Side-chain swaps in a minibinder against a halobacterial cyclase

A tryptophan stands out at the binding site of this cyclase from Halobacteria, between a largely nonpolar loop and a helix bearing several arginines. A minibinder of 64 residues faces the site with three helices.

Target sequence: MPTYRRRTRIAAPLADVWAFHSRVEGLQRLTPSWVNLQVDGIDRPADATSSNRSGAAGDATVDGDATVDGATTDDAAANDATAELVAGTEIRLSVRPFGIGPRQRVVSRIRDRHAGSGRAYFVDEMATGPLPEWVHTHLFLADGEDTILVDDVHYRLPCRVVTDRLAPATDVGLELAFRDRHRRTKAALE

Starting binder sequence: INKKVFNEFIKFLKEIIDDDPDEIDKKLISFPESFIKKYKNDPDKEDAIATFITLFTIVILGYL

Predicted starting complex, target first:
């Protein structure tokens, strides 16, 4: 299974780097304009938005209000809470590189998310998209007042891409994209 | 899959990969115009465009 990994040091505290990457706005800021990225929607799992999450004891009274429309991501609270892309969240994206050809849909699903002292990570996967498998781990490690960011991707190429010997393009393409992405991350946070 | 486009893609990305971000963006923004101009009368234009889109889809995934 092909993999890609790149590490960088960001001269910013873990909390700031983590908060930036925990919002869809961060994705938009890291993506160059030639991609023509659109965020078509963010779908959170119903149980993540319900009031029966953890000990909050917001309890049934809050739940009564929260059932206003069940899919309530009221524009303010849910959008602010998208800084917490909880496990099960799906981000519906579309791109039109260079404005050429049909707009291409991608759905990214948050598989796992954890934040702890000195360490945080999330894992996203391609629920819909051009590859049969794409699993991207974002790891953040505190290092004094700095942060170590590690991007680790496990992916599978379509059979036709392999048989047509296009695999070398993935190494070069991902290297360019992640080098550029890390520089943009530094520009946003340092 | 168009081999000429594939080889040009690899060569182009390797030429810009160590540039700073502003220079990479500048070269990437101008690349489609030169590509379209080069292939506008090519009998394999449709295959070249399809290959071009496929290859840049991979680059885009690195940003998403």
């Amino acid at each position: 299974m092909p993999t890609y990994r790149r590490r960088t040091r960001i001269a910013a505290p873990l909390a700031d780097v983590w908060a930036f990457h925990s919002r869809v706005e961060g994705l938009q800021r890291l993506t160059p304009s030639w991609v023509n990225l659109q965020v078509d929607g963010i779908d959170r799992p119903a149980d993540a938005t319900s009031s029966n999450r953890s000990g909050a004891a917001g309890d049934a009274t809050v739940d009564g209000d929260a059932t206003v429309d069940g899919a309530t991501t009221d524009d303010a609270a849910a959008n602010d809470a998208t800084a917490e892309l909880v496990a099960g969240t799906e981000i519906r994206l579309s791109v039109r590189p260079f404005g050429i050809g049909p707009r291409q849909r991608v759905v990214s699903r948050i598989r796992d998310r954890h934040a702890g002292s000195g360490r945080a990570y999330f894992v996203d996967e391609m629920a819909t998209g051009p590859l049969p498998e794409w699993v991207h781990t974002h790891l953040f490690l505190a290092d004094g007042e700095d942060t170590i960011l590690v991007d680790d991707v496990h992916y599978r190429l379509p059979c036709r891409v392999v048989t047509d010997r296009l695999a070398p393009a993935t190494d070069v393409g991902l290297e360019l994209a992640f080098r550029d992405r890390h520089r943009r991350t530094k520009a946003a946070l340092e | 899959i168009n081999k000429k486009v594939f080889n040009e893609f690899i060569k182009f990305l390797k030429e810009i990969i160590d540039d700073d971000p502003d220079e990479i963006d500048k070269k990437l923004i101008s690349f489609p115009e030169s590509f379209i101009k080069k292939y506008k009368n090519d009998p394999d234009k449709e295959d070249a465009i399809a290959t071009f889109i496929t290859l840049f889809t991979i680059v885009i995934l690195g940003y998403l």

All structures and outcomes are computed, so they describe the predicted quality of the interface and rest on no experiment. Each design makes one or more swaps in the parent sequence, the best binder so far, and is compared with it. Swaps carry forward only when a design outperforms its parent.

F56L, in the binder's third helix, performs on a par with the parent sequence in silico. The phenylalanine lies against target W34 and F98, and leucine keeps both while adding P97. The aromatic ring therefore appears dispensable.

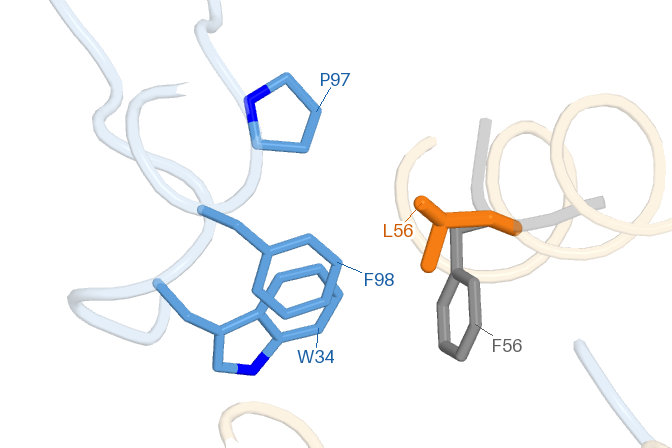
Binder swap F56L, with the old side chain in gray, the new one in orange, and target W34, P97 and F98 in blue. Dashes in these pictures mark polar contacts in a single prediction; the text counts only contacts that most of the models share.

I1R at the N terminus, combined with Y63I in the third helix, underperforms severely in silico. In the parent, I1 touches target D164 and L166, while Y63 nestles among target T31, P32, A177 and D180 and hydrogen-bonds to D180. The variant yields no reliable bound structure, so its contacts are unknown and neither swap can be singled out.

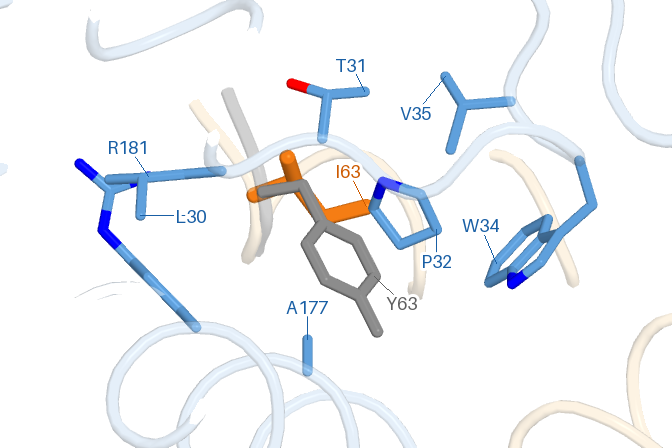
Binder swap Y63I near target T31, P32, W34, A177 and R181.

Pairing Y63G with L64V at the C terminus also underperforms by a wide margin. Glycine removes the tyrosine's ring and hydroxyl, and valine shortens the side chain that meets target V106. Again the binder cannot be placed with confidence. Both paired designs lack Y63, which suggests that it matters without isolating it.

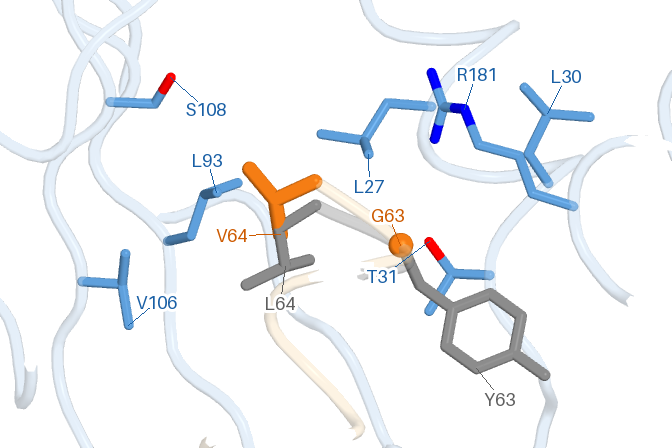
Binder swaps Y63G and L64V near target L30, T31, L93, V106 and R181.

With V59Q in the third helix, the design underperforms the parent sequence. Glutamine retains the valine's contacts with target W34 and G173 and adds a hydrogen bond to the G173 backbone. That bond may not repay the cost of taking a polar amide out of water and into a nonpolar setting.

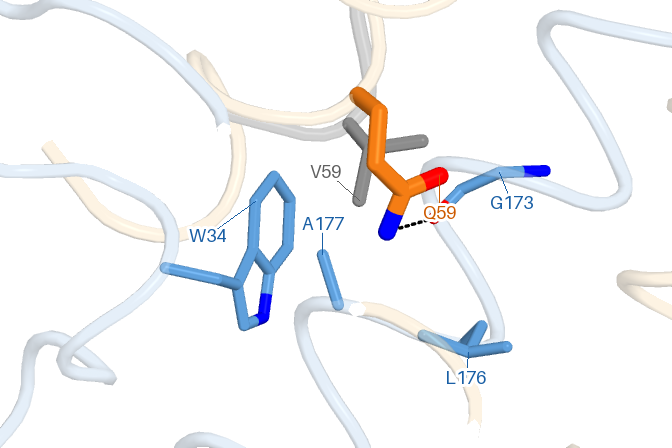
Binder swap V59Q beside target W34, G173, L176 and A177.

I60K, one position along, greatly underperforms in silico. Isoleucine occupies a hydrophobic pocket formed by target W34, V35, V95 and P97, and lysine touches the same residues. None of them can balance a positive charge, so burial of that charge is the likely penalty.

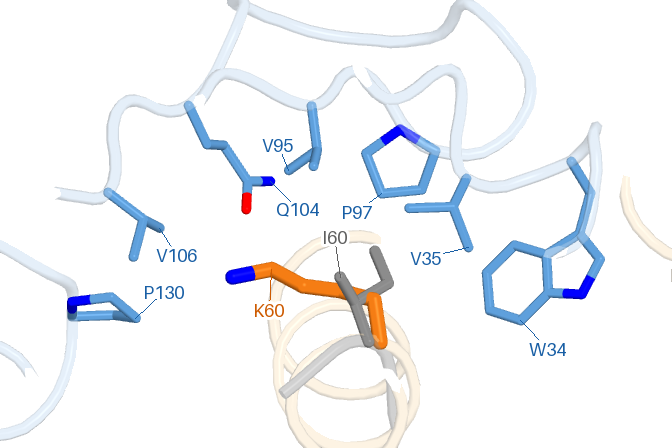
Binder swap I60K among target W34, V35, V95 and P97.

Made alone, Y63L underperforms heavily. Leucine still reaches target P32 and A177, adds W34 and preserves the backbone hydrogen bond to R181, but it loses T31 and the hydrogen bond to D180. Binder L64 also leaves target V106. Hydrophobic bulk seems a poor substitute for the tyrosine's reach and hydroxyl group.

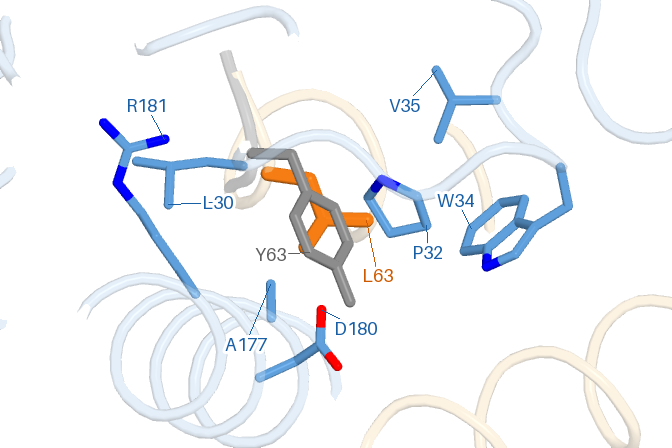
Binder swap Y63L with target P32, W34, A177, D180 and R181.

K14L, in the first helix, matches the parent sequence in silico. Either side chain rests against target V172. The hydrocarbon stem of lysine probably supplies all that this contact needs.

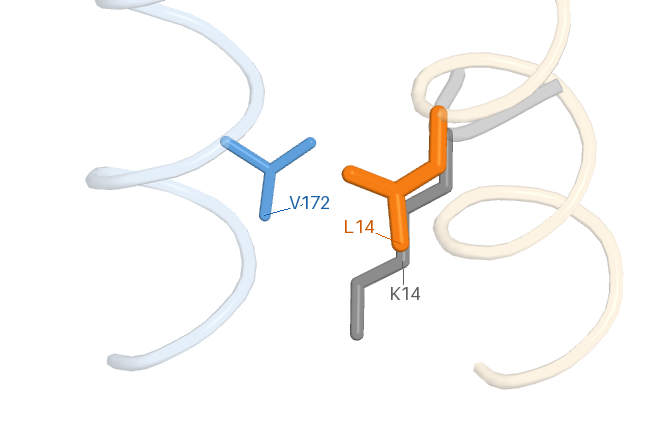
Binder swap K14L next to target V172.

The third-helix swap I53R leaves predicted performance essentially unchanged. Isoleucine only grazes target Q104, and arginine brushes just as lightly past I100, G101 and P102. At this peripheral position a charge can presumably stay in water, unlike the one placed at binder position 60.

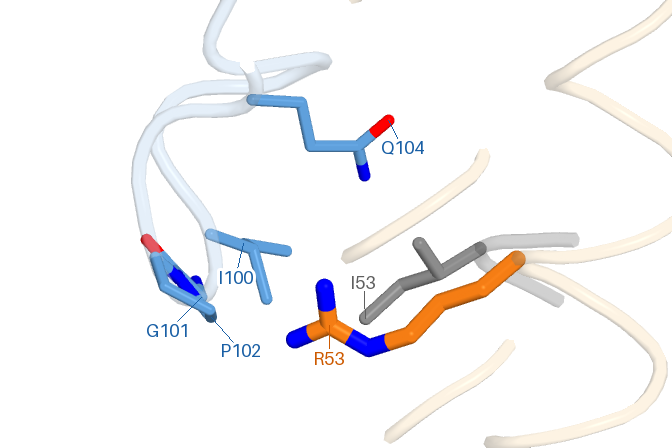
Binder swap I53R near target I100, G101, P102 and Q104.

F56E, also in the third helix, outperforms in silico and becomes part of the parent sequence. Glutamate gives up the ring's contact with target W34 and lies along P97 and F98. Elsewhere, binder D25 gains a hydrogen bond to target W34, and binder F9 and P32 reach target F98 and I100, respectively, while some contacts with target A169 and G173 disappear. Since leucine brings no gain here, removing the ring is not enough. A polar residue may let the binder settle differently around the tryptophan.

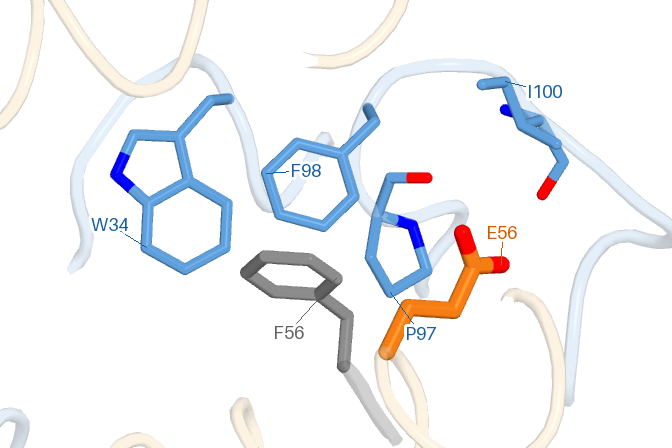
Binder swap F56E beside target W34, P97, F98 and I100.

Repeated on this new parent, Y63L again underperforms by a large margin. Leucine touches target P32, W34, A177 and D180, as the tyrosine does here, but its side chain cannot hydrogen-bond to D180. That loss is common to both backgrounds, strengthening the inference that the hydroxyl matters.

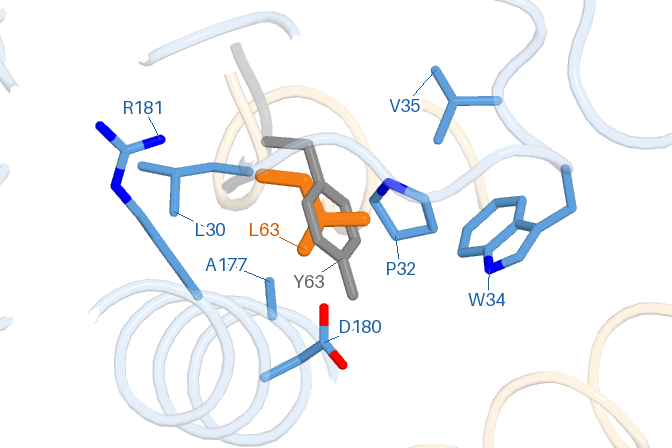
Binder swap Y63L among target P32, W34, A177, D180 and R181.

E33D, in the second helix, comes out level with the parent sequence. Neither acid makes lasting contact with the target, so shortening the side chain has little to act on. The hydrogen bond from binder D25 to target W34 disappears without evident cost, which cautions against crediting it alone for the gain from F56E.

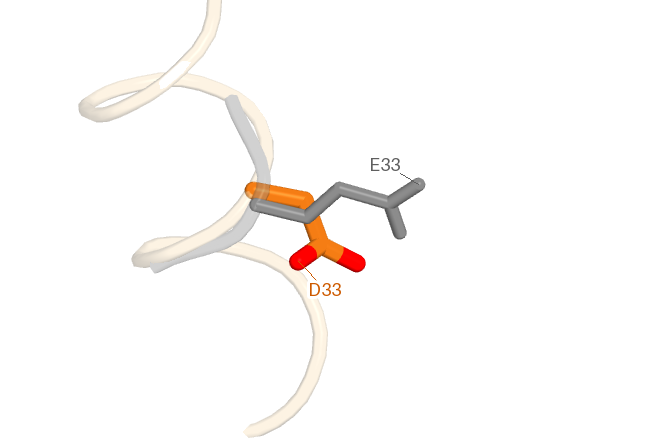
Binder swap E33D, with no target residue close enough to be drawn.

Together, D18T in the loop after the first helix and P32A in the second helix outperform in silico, and both carry forward. Threonine trades a salt bridge to target R179 for a glancing contact, while the backbone of binder I17 gains a hydrogen bond to that arginine. Alanine keeps the proline's contact with target F98 but drops I100. Alanine generally suits a helix better than proline does, which may contribute, although the effects of the two swaps cannot be separated.

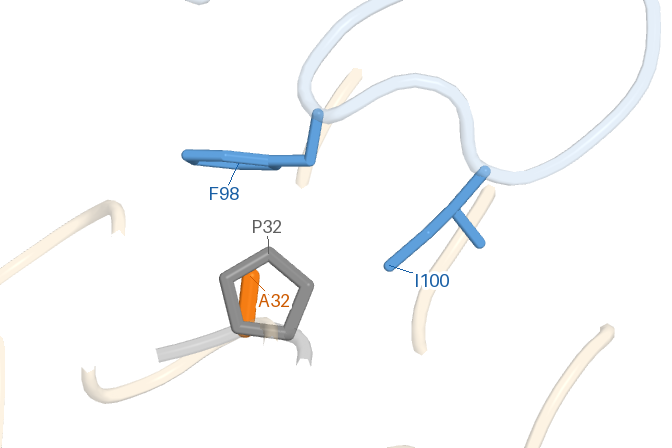
Binder swap P32A facing target F98 and I100.

A design carrying A32L in the second helix and I53S in the third underperforms sharply. Leucine meets target F98 as alanine does, whereas serine loses the isoleucine's contact with G101. Binder I29, I36 and F52 also part from target W34, I100 and F98, respectively. The larger leucine may crowd the target loop, or serine may weaken the third helix, and either could account for the result.

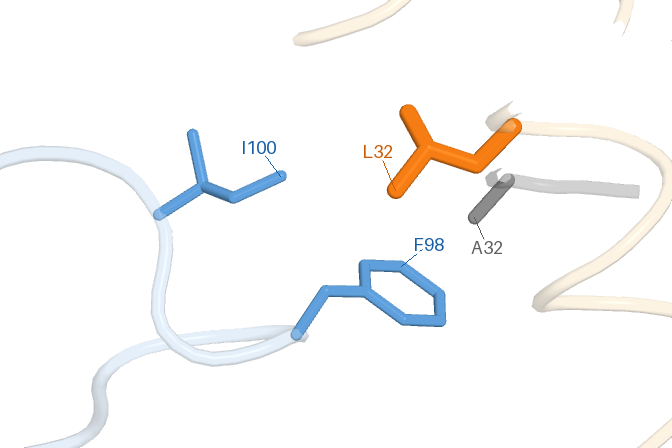
Binder swap A32L facing target F98 and I100.

L28M, in the second helix, outperforms the parent sequence in silico and is retained. Methionine keeps the leucine's contacts with target W34 and F98 and extends to L176. Binder L13, P21 and I24 gain contacts with target L176, R184 and D180, respectively. The longer, unbranched side chain appears to link the target's aromatic pair to its arginine-bearing helix while keeping the contact nonpolar.

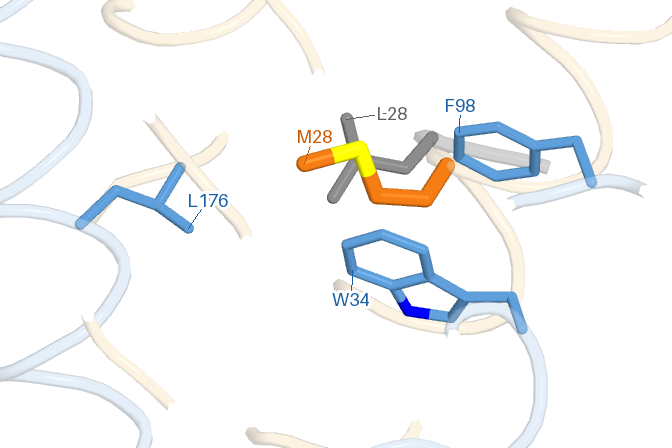
Binder swap L28M among target W34, F98 and L176.

At the next position, I29K makes no appreciable difference in silico. Isoleucine leans on target W34, whereas lysine finds no stable partner on the target. The contact seems expendable, perhaps because other binder residues already cover the tryptophan.

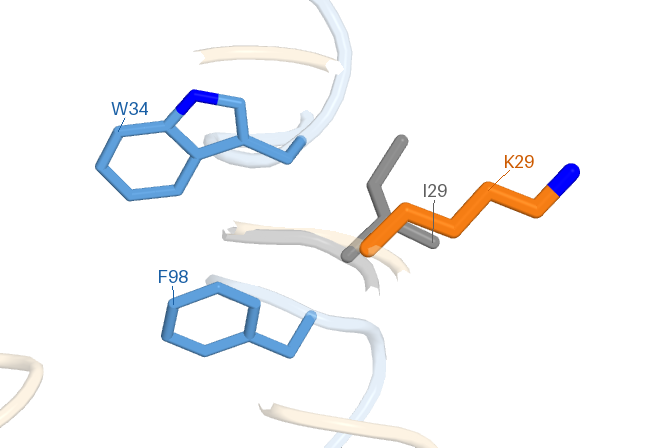
Binder swap I29K near target W34 and F98.

Combining F6V in the first helix with D25E in the second gives a design comparable to its parent. Valine holds target L166 but loses A169. Glutamate keeps the salt bridge to target R184 and exchanges the hydrogen bond to W34 for bonds to the side chain and backbone of S33. Gains and losses may cancel, or both swaps may simply be tolerated.

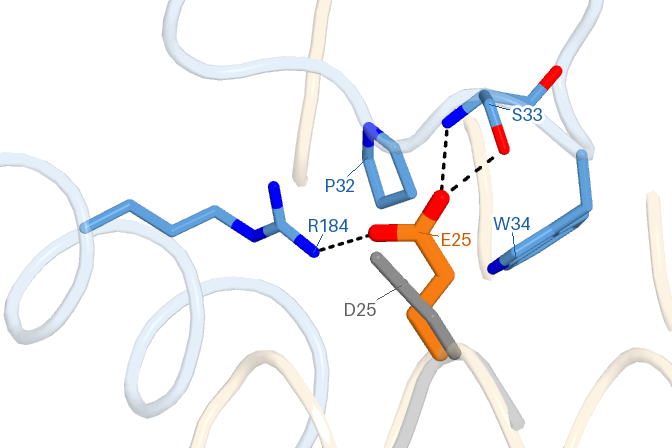
Binder swap D25E with target P32, S33, W34 and R184.

D20I, in the loop before the second helix, and L61M, in the third helix, jointly underperform in silico. Isoleucine replaces a salt bridge to target R183 with nonpolar contacts to L176 and R179, and binder P21 loses target R183 and R184. Methionine retains target L131 and W134 and adds M126. The losses around the arginines offer a plausible cause, but a poorer fit of methionine cannot be excluded.

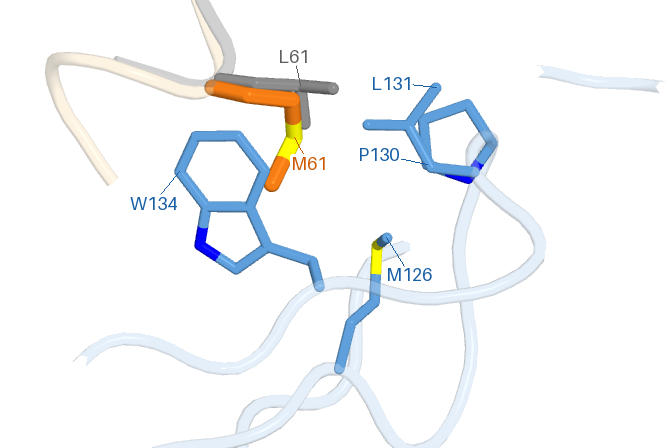
Binder swap L61M beside target M126, P130, L131 and W134.

With I29V in the second helix and F52E in the third, the design underperforms the parent sequence. Valine only skims target W34, and binder D25 loses its hold on that residue. Glutamate forfeits the phenylalanine's contacts with target F98 and I100. Because position 29 tolerates lysine, the missing aromatic cover on the target loop is the likelier cause, though F52E is not tested alone.

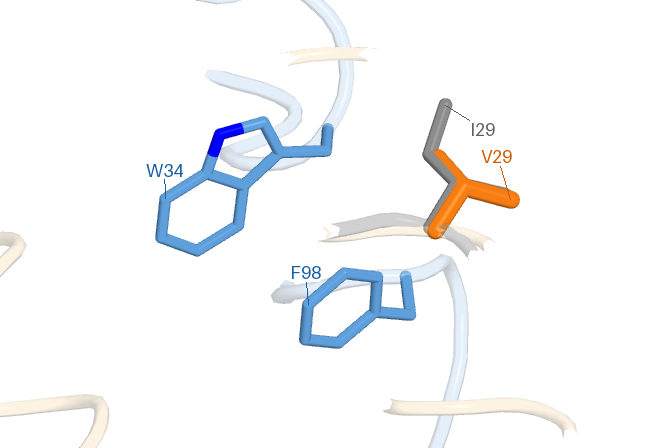
Binder swap I29V near target W34 and F98.

The best design overall is the one produced by L28M, which also carries F56E, D18T and P32A. It far outperforms the starting binder in silico, and its interface is predicted with confidence.

Final binder sequence: INKKVFNEFIKFLKEIITDDPDEIDKKMISFAESFIKKYKNDPDKEDAIATFITLETIVILGYL

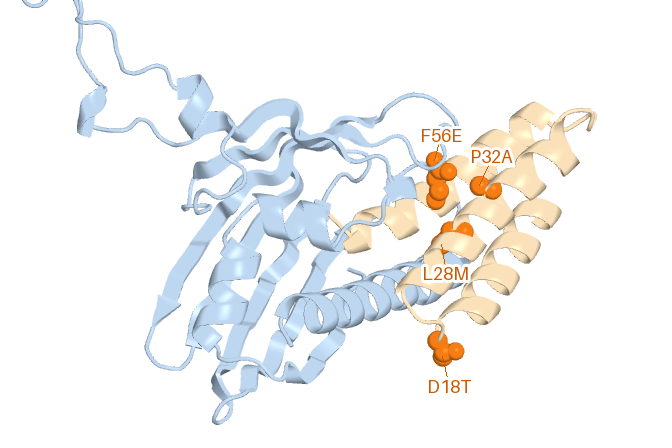
The whole final complex, with the target in pale blue, the binder in pale orange and the side chains that differ from the start as orange spheres.

The predictions favor a binder that surrounds target W34 with nonpolar side chains and anchors its third helix with Y63, whose hydroxyl bonds to target D180. Binder positions 59 and 60 do better with valine and isoleucine than with the polar replacements tried, and position 28 benefits from a methionine spanning target W34, F98 and L176. Position 56 does better with glutamate than with either nonpolar residue tried. Evidence from paired swaps, which is less certain, supports binder A32 and F52 against the target's F98 loop, and binder T18 and D20 near its arginines. Binder positions 14, 29, 33 and 53 each tolerate the single swap tested.

For predicted binding, the clearest things to avoid are replacing binder Y63, burying a charge at position 60 and placing a polar amide at position 59. Added bulk at position 32 and the loss of D20 or F52 also warrant caution.